# Tuning a minibinder against an AraC-type domain

The target is an AraC-type arabinose-binding/dimerisation domain-containing protein from Acidobacteriota.

Target sequence: MQFNLAHEVEQLRTEEPWQTSGRNAKTIVKYPDFRIVLTVLKANMRIQEHRTVGRISVQIIVGHVRLHVGGETFDLPQDRLLALDAALPHDVEALEDSAFLLTIAFPATH

Starting binder: MSKLEILYSFIALIMYINGGVAELEGDTLHLKSNKREEKIPIKKSKFNELIEALGEMVSNKEDREDVKELLEEYFKEQQ

Co-folded model of the target and the binder:
């Protein structure tokens, strides 16, 4: 299965959550232990996430995203990928209209 | 990761996708959306309350069904 990410980003930006809240997201790949989520954020929007989850990566498709993780700040422009071993970002801020992929590998139950 | 932490991880992701927030404090699920805010213990006796709150906060139909299945499986294993 393949996806046109530019098309998916455009589609998310036509939907009500983008118009009313400045953000939208969808799961594009879903398995019990693995997900890829596409997120769009308008400039100056900020998402706070407090989760204890497995390994993740954040890949910037367009725009510029700032991540605050464990007291560190990462500025991620287009084409930048950040991999994190044990936690979702504490705080995600869009410095311009942005889209990013969140890939999540969930740990085993043990 | 405990079964509770795994359940929470999925609920938190589903809430995130649907524009909300879920936090876990002990065994209590803190749910926030633009419509309401709830604190509900993750207990079998609270199953209907969890389903009702998450059903209102999760607008995507497929995601609502996913949350229901996750909760059903979680409490089924605790018999």
């Amino acid at each position: 299965m393949q996806f046109n990410l530019a098309h998916e980003v455009e589609q998310l930006r036509t939907e009500e959550p983008w118009q009313t809240s400045g953000r939208n997201a969808k799961t594009i790949v879903k398995y019990p232990d693995f997900r890829i989520v596409l997120t769009v954020l308008k400039a100056n929007m900020r998402i706070q996430e407090h989760r204890t989850v497995g390994r993740i990566s954040v890949q910037i498709i367009v725009g510029h995203v700032r991540l605050h993780v464990g007291g560190e700040t990462f500025d991620l422009p287009q084409d930048r990928l950040l991999a994190l071993d044990a936690a979702l970002p504490h705080d995600v801020e869009a410095l311009e209209d942005s889209a990013f992929l969140l890939t999540i590998a969930f740990p085993a139950t043990h | 990761m405990s079964k509770l932490e795994i359940l929470y991880s999925f609920i938190a992701l589903i809430m995130y996708i649907n524009g909300g927030v879920a936090e876990l404090e002990g065994d209590t699920l803190h749910l926030k959306s633009n419509k309401r805010e709830e604190k509900i213990p993750i207990k079998k006796s609270k199953f209907n309350e969890l389903i009702e709150a998450l059903g209102e906060m999760v607008s995507n139909k497929e995601d609502r069904e996913d949350v229901k299945e996750l909760l059903e499986e979680y409490f089924k294993e605790q018999q």

Every structure and binding outcome here is a computed prediction, and nothing has been measured.

## 1. L13P + I17D + G19Y

What would you expect L13P + I17D + G19Y to do to binding strength?

Result: Probably weaken it greatly. The mutant cannot be placed reliably on the target. In the starting binder's first helix, Leu13 rests against target Arg35 and Ile104, and Ile17 against Ala25 and Val37. Proline plausibly disrupts that helix, while aspartate brings charge to a nonpolar patch. The loop replacement, which barely reached the target before, cannot be judged separately.

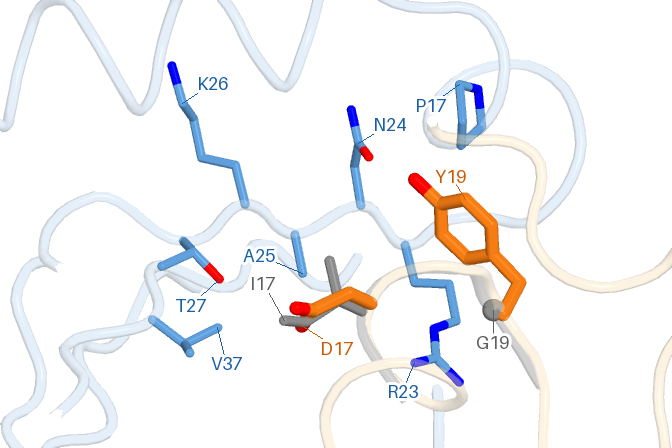
I17D and G19Y, laid onto the earlier pose near target Arg23, Ala25 and Val37, with old side chains gray, new ones orange and target residues blue. Throughout, dashed lines are the polar contacts of just the one model drawn; a bond that most other predictions lack is treated as absent in the text.

## 2. M1Q + K3A + F10K

Would M1Q + K3A + F10K bind better or worse than the incumbent, still the starting design?

Result: Far better, as predicted, so all three replacements carry forward. Binder Gln1 keeps methionine's contact with target Pro107, adds Val53 and forms a backbone hydrogen bond with His110. Lys10 gives up phenylalanine's packing on target Arg35 but retains Phe106 and hydrogen-bonds to Pro32's backbone. Ala3 only grazes the target. The new polar anchors may contribute, though no replacement is isolated.

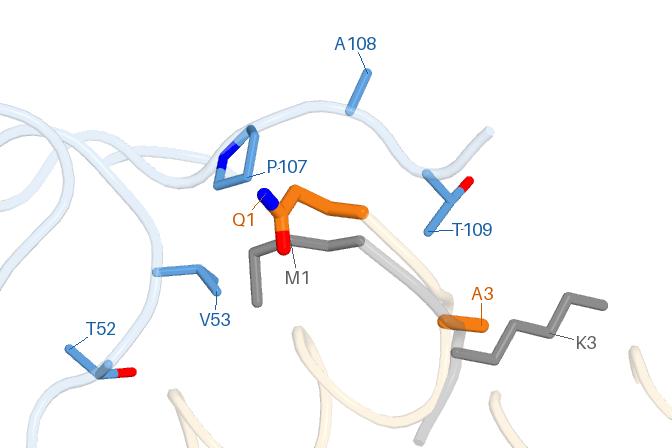
M1Q and K3A beside target Val53, Pro107 and Thr109.

## 3. Y8K + K10G

Is complex formation favoured or disfavoured by Y8K + K10G?

Result: Strongly disfavoured in the model. Binder position 8 skims target Arg51 either way, but Gly10 loses both Pro32 and Phe106. Binder Ile6 also lets go of target Pro107 and Thr109. Glycine offers no side chain and tends to destabilise helices, making it the likelier cause.

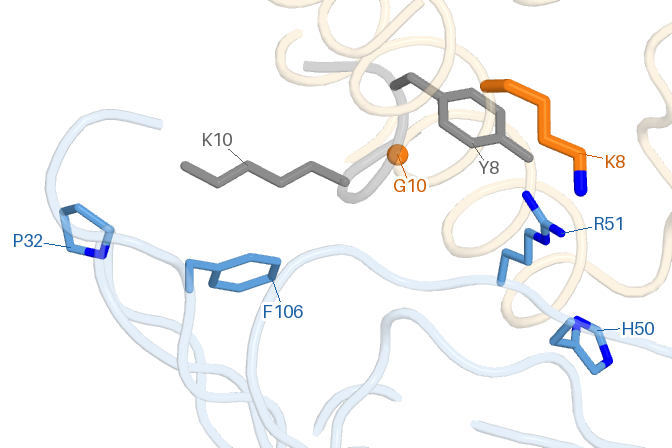
K10G and Y8K with target Pro32, Arg51 and Phe106.

## 4. Y8W + V21K

Is Y8W + V21K likely to hurt the interaction?

Result: No, it should help, and this mutant becomes the incumbent. Where tyrosine hardly reached target Arg51, binder Trp8 lies against Arg51, Thr52 and Val53. Its larger ring probably covers this loop better. Lys21, on the binder's first strand, gains only a glancing contact with target Glu49.

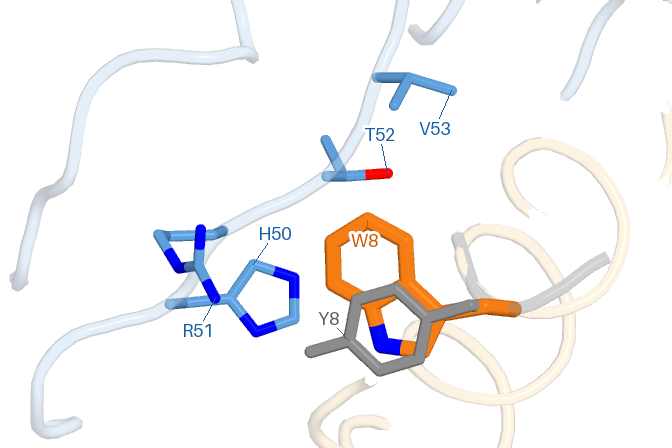
Y8W next to target Arg51, Thr52 and Val53.

## 5. A3Q + D66W

Does A3Q + D66W improve predicted binding?

Result: No, it is much worse. Asp66, on the binder's third helix, forms salt bridges with target Lys30 and Arg35. Tryptophan leans on Arg35 but cannot pair with either charge. Position 3 stays peripheral, so the missing acid is the more plausible explanation.

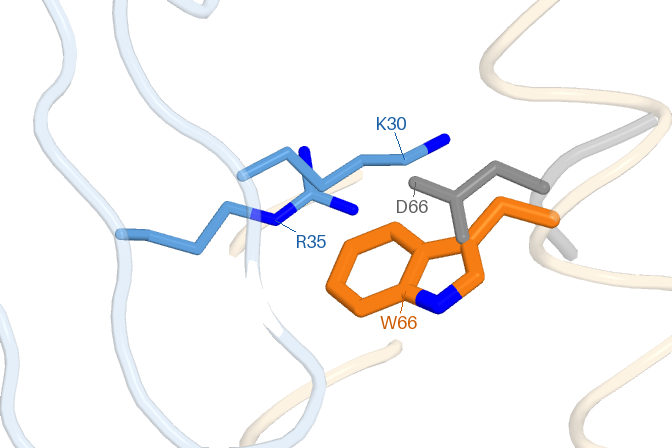
D66W facing target Lys30 and Arg35.

## 6. I6W + L70E

What should I6W + L70E do to binding strength?

Result: Probably reduce it sharply. Binder Trp6 keeps isoleucine's contacts with target Pro107 and Thr109 and adds Val53 and Phe106, while Glu70 loses leucine's faint touch on Arg35. Elsewhere, binder Gln1 leaves target Pro107 and binder Leu13 leaves Val37. The bulky ring may displace its neighbours despite touching more of the target.

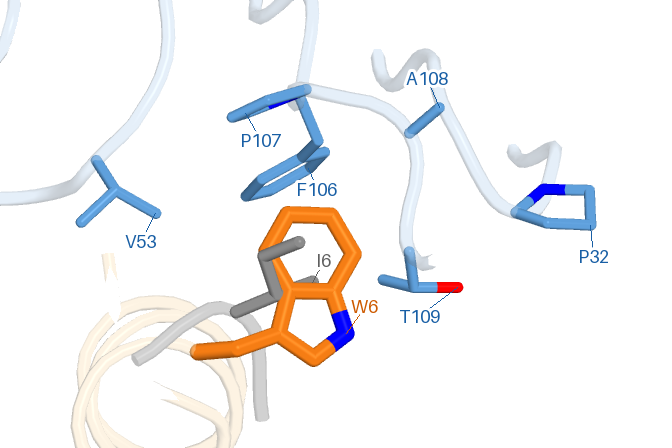
I6W among target Val53, Phe106, Pro107 and Thr109.

## 7. E5A + I17L

Would E5A + I17L bind better or worse than the incumbent?

Result: Far worse, by prediction. Binder position 5 remains marginal. Leu17 keeps target Val37 but loses Ala25, and binder Tyr16 loses its hydrogen bond to target Thr39. Isoleucine's branching may suit this strand surface in a way that equally greasy leucine cannot match.

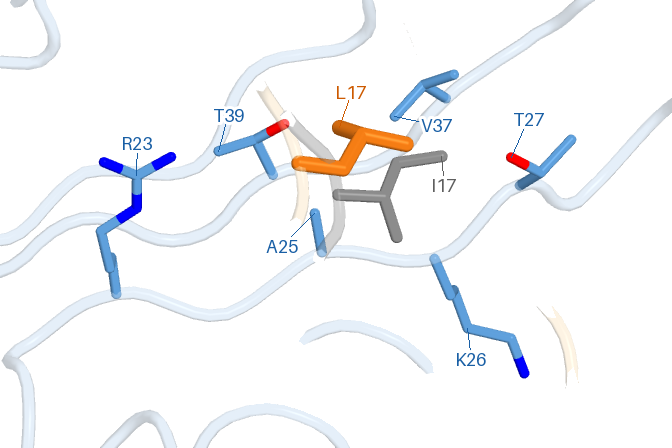
I17L over target Ala25, Val37 and Thr39.

## 8. E5F + E23D

Does E5F + E23D favour or disfavour the complex?

Result: The complex is predicted to be disfavoured. Binder position 5 just brushes target Val53 before and after, and binder position 23 has no lasting contact in either form. The contacts do not explain the decline.

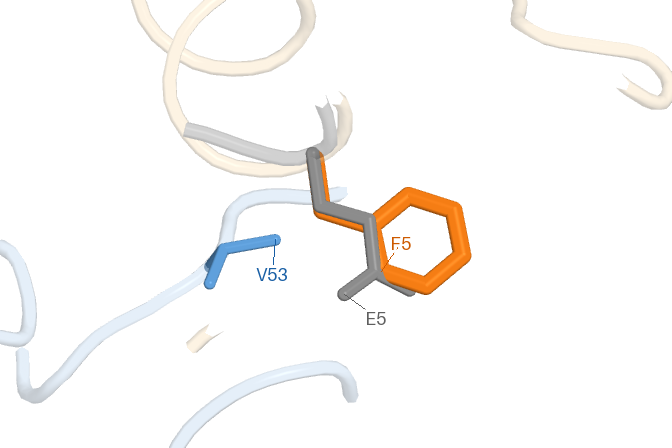
E5F near target Val53.

## 9. Y16W + N60K

Is Y16W + N60K likely to harm binding?

Result: No, it is expected to help, and both replacements join the incumbent. Binder Trp16 keeps the backbone hydrogen bond to target Arg23 and the packing on Ile47 and His50. It trades a hydrogen bond to Thr39 for packing on Thr39 and Glu49 and a hydrogen bond to Gln48's backbone.

In a binder loop, Lys60 reaches the target where asparagine did not, forming a salt bridge with Glu15 and hydrogen bonds to Asn24 and Ala25's backbone. Binder Glu69 also pairs with target Lys30. Either replacement could account for the gain.

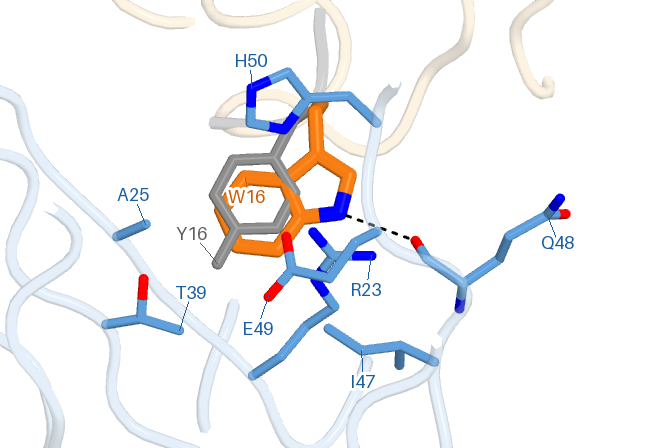
Y16W with target Arg23, Thr39, Ile47, Gln48, Glu49 and His50.

## 10. Q1S + W8H + K10W

Does Q1S + W8H + K10W make the binder bind better?

Result: No, modelled binding falls steeply. Binder Ser1 loses glutamine's contacts, and His8 barely reaches target Arg51. Trp10 spreads across target Asp33, Phe34, Arg35 and Phe106, exchanging the hydrogen bond to Pro32 for one to Pro107. That larger footprint either is unhelpful or fails to cover the other losses.

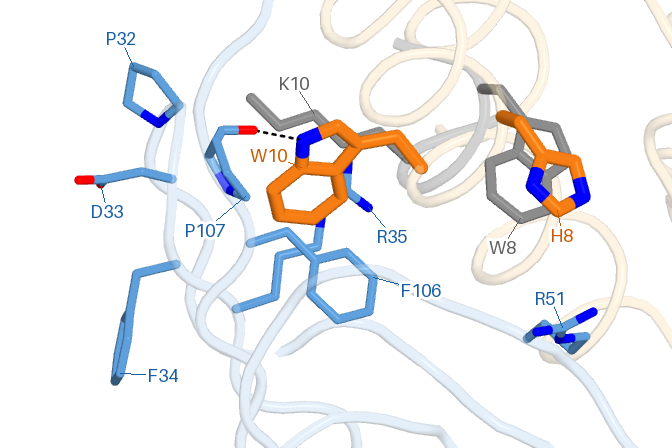
K10W and W8H with target Pro32, Arg35, Arg51 and Phe106.

## 11. S2W + E5D + K21I

What effect would you expect from S2W + E5D + K21I?

Result: Probably weaker binding. Binder Trp2 settles on target Pro107 and Asp5 on Val53, while position 21 stays peripheral. Binder Gln1, however, loses target Val53, Pro107 and His110. The new contacts seem to come at the expense of that terminal anchor.

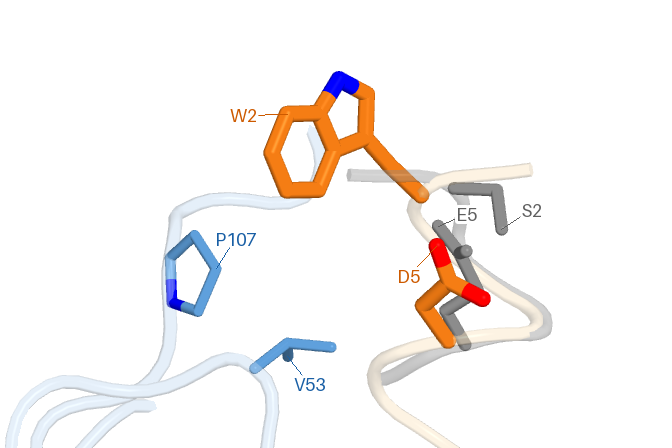
S2W and E5D beside target Val53 and Pro107.

## 12. A3Q + E5D

Would A3Q + E5D bind better or worse than the incumbent?

Result: Neither; the prediction is about the same, and the incumbent stays. Binder Gln3 sits more closely on target Thr109, and Asp5 only skims Val53, as glutamate did. This tolerance points to D66W as the problem in mutant 5, and to S2W or K21I in mutant 11.

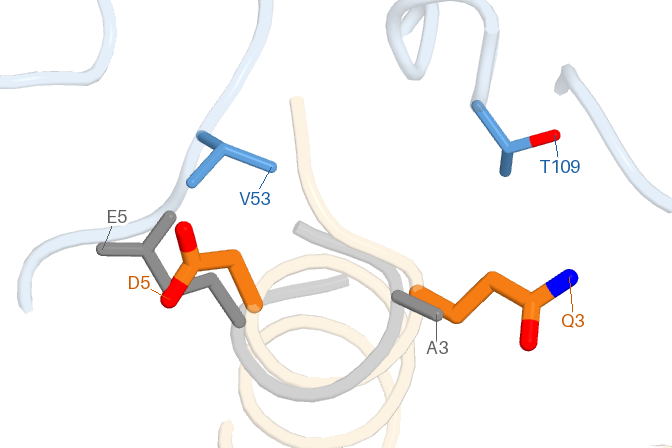
A3Q and E5D near target Thr109 and Val53.

## 13. A3L + W16T + D66T

Is complex formation favoured by A3L + W16T + D66T?

Result: It is heavily disfavoured in the prediction. Binder Leu3 gains packing on target Thr109, but Thr16 keeps only the backbone bond to Arg23. Thr66 replaces both salt bridges with a hydrogen bond to target Lys30, and binder Trp8 slips off its loop. Losing both ring and charge probably outweighs the added contact.

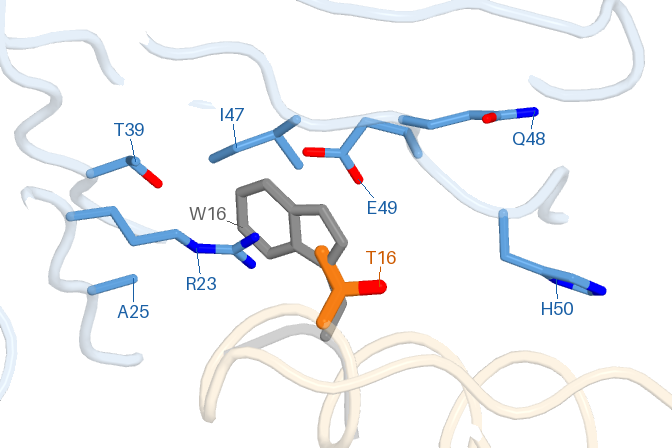
W16T facing target Arg23, Thr39, Ile47 and His50.

## 14. W8Y + A12Q + D66Q

Is W8Y + A12Q + D66Q likely to hurt the interaction?

Result: Yes, it likely hurts a lot. Binder Gln12 contacts target His50 more fully than alanine, but Tyr8 hardly touches Arg51 and neutral Gln66 forfeits the salt bridges. As in mutant 13, binder Lys10 ends up near target Arg35, suggesting that Asp66 also helps offset this cluster of positive charge.

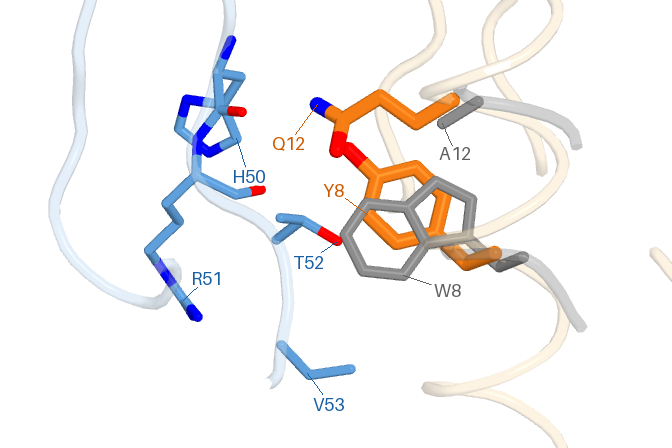
A12Q and W8Y along target His50, Arg51, Thr52 and Val53.

## 15. K10Y + W16H + K60L

Does K10Y + W16H + K60L raise predicted binding?

Result: No, it drops drastically, and no dependable bound arrangement emerges. The mutant replaces the binder's links to target Pro32, the Ile47 region and Glu15 all at once. Leucine cannot supply lysine's polar bonds and histidine covers less surface than tryptophan, but the blame cannot be divided.

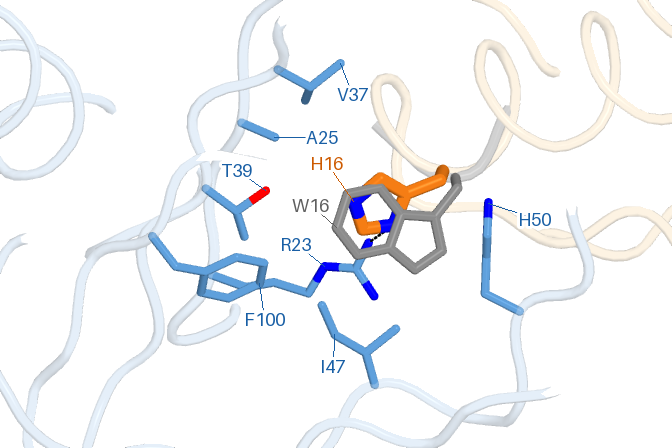
W16H with target Arg23, Thr39, Ile47 and His50.

## 16. W8Y + K10F + W16Y

What would W8Y + K10F + W16Y do to binding strength?

Result: Probably weaken it considerably. All three binder positions return to their starting residues. Tyr8 loses target Val53, Phe10 swaps the Pro32 hydrogen bond for packing on Arg35, and Tyr16 regains its Thr39 bond but loses Gln48 and Glu49. This supports the earlier replacements as a group without ranking them.

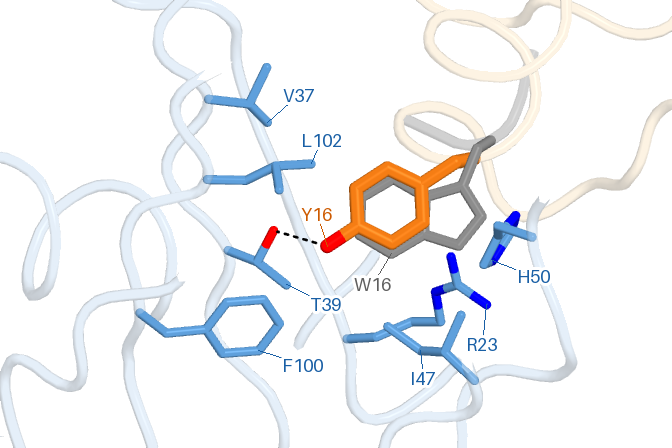
W16Y beside target Arg23, Thr39, Ile47 and His50.

## 17. E5K + K10R

Would E5K + K10R bind better or worse than the incumbent?

Result: Much worse, according to the model. Binder Arg10 reproduces lysine's contacts with target Pro32 and Phe106, and Lys5 stays at the fringe of Val53. These contacts offer no explanation for the drop.

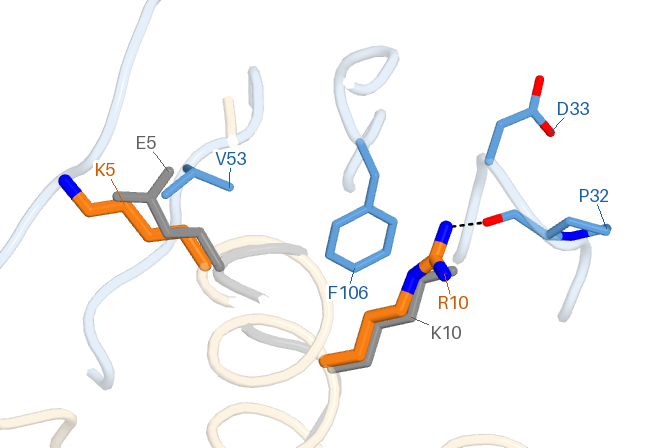
K10R and E5K with target Pro32, Val53 and Phe106.

## 18. E5Y + K10R

Is the complex favoured or disfavoured by E5Y + K10R?

Result: Strongly disfavoured, as computed. Binder Tyr5 lies against target Val53 and Arg10 keeps lysine's partners, but binder Gln1, Ile6 and Ser9 lose links to target His110, Pro107 and Thr52, respectively. Arginine may fit poorly, although both mutants carrying it also remove the acid at position 5.

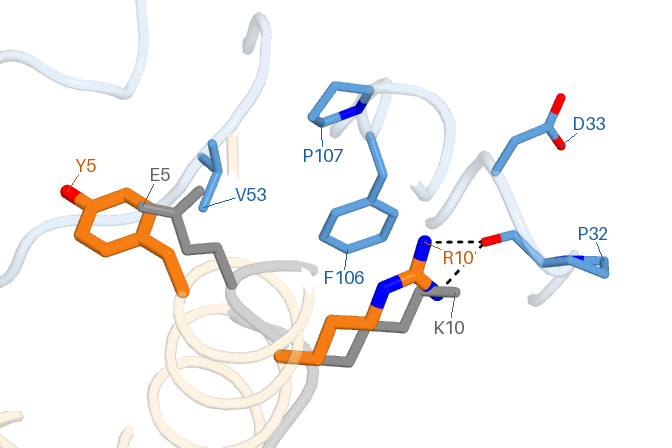
K10R and E5Y near target Pro32, Val53, Phe106 and Pro107.

## 19. K60T + D66Y

Is K60T + D66Y likely to damage the interaction?

Result: Yes, severe damage is predicted. Binder Thr60 loses all of lysine's bonds to target Glu15, Asn24 and Ala25. Tyr66 rests on target Lys30 and Arg35 without salt bridges. Packing seems a poor substitute for complementary charge here.

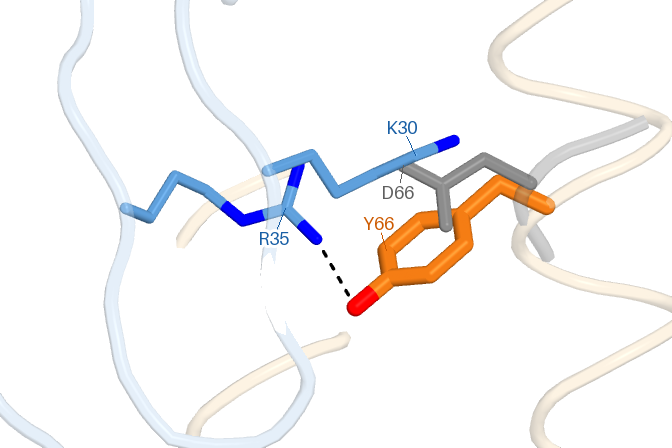
D66Y against target Lys30 and Arg35.

## What this target wants

The best design is mutant 9, which carries M1Q + K3A + Y8W + F10K + Y16W + V21K + N60K. It has a confidently modelled interface and is predicted to bind far better than the starting design.

Final binder: QSALEILWSKIALIMWINGGKAELEGDTLHLKSNKREEKIPIKKSKFNELIEALGEMVSKKEDREDVKELLEEYFKEQQ

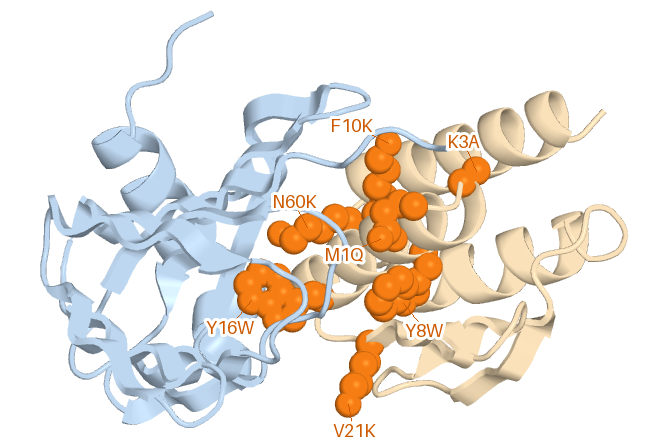
The final complex, with the target pale blue, the binder pale orange and side chains that differ from the start as orange spheres.

The predictions favour a first helix with closely fitted nonpolar side chains. Binder Leu13 and Ile17 cover the target's strands around Ala25, Val37 and Ile104, while Ile6 meets Pro107 and Thr109. Tryptophan is preferred at position 8, against the target's Arg51 loop, and at 16, among Thr39, Ile47 and His50.

Polar anchors surround that core. Binder Gln1 holds target His110 through its backbone, Ser9 bonds to Thr52 and Val53, and Lys10 reaches Pro32's backbone. The favoured charges are complementary: binder Lys60 for target Glu15, Asp66 for Lys30 and Arg35, and Glu69 for Lys30.

Most replacements come in groups, so individual preferences remain inferences. The predictions argue against proline or glycine in the binding helix, smaller side chains at 8 and 16, and neutral residues at 60 and 66. They also discourage extra bulk at 2, 6 and 10, and even the conservative-looking I17L and K10R appear only in mutants predicted to bind much worse.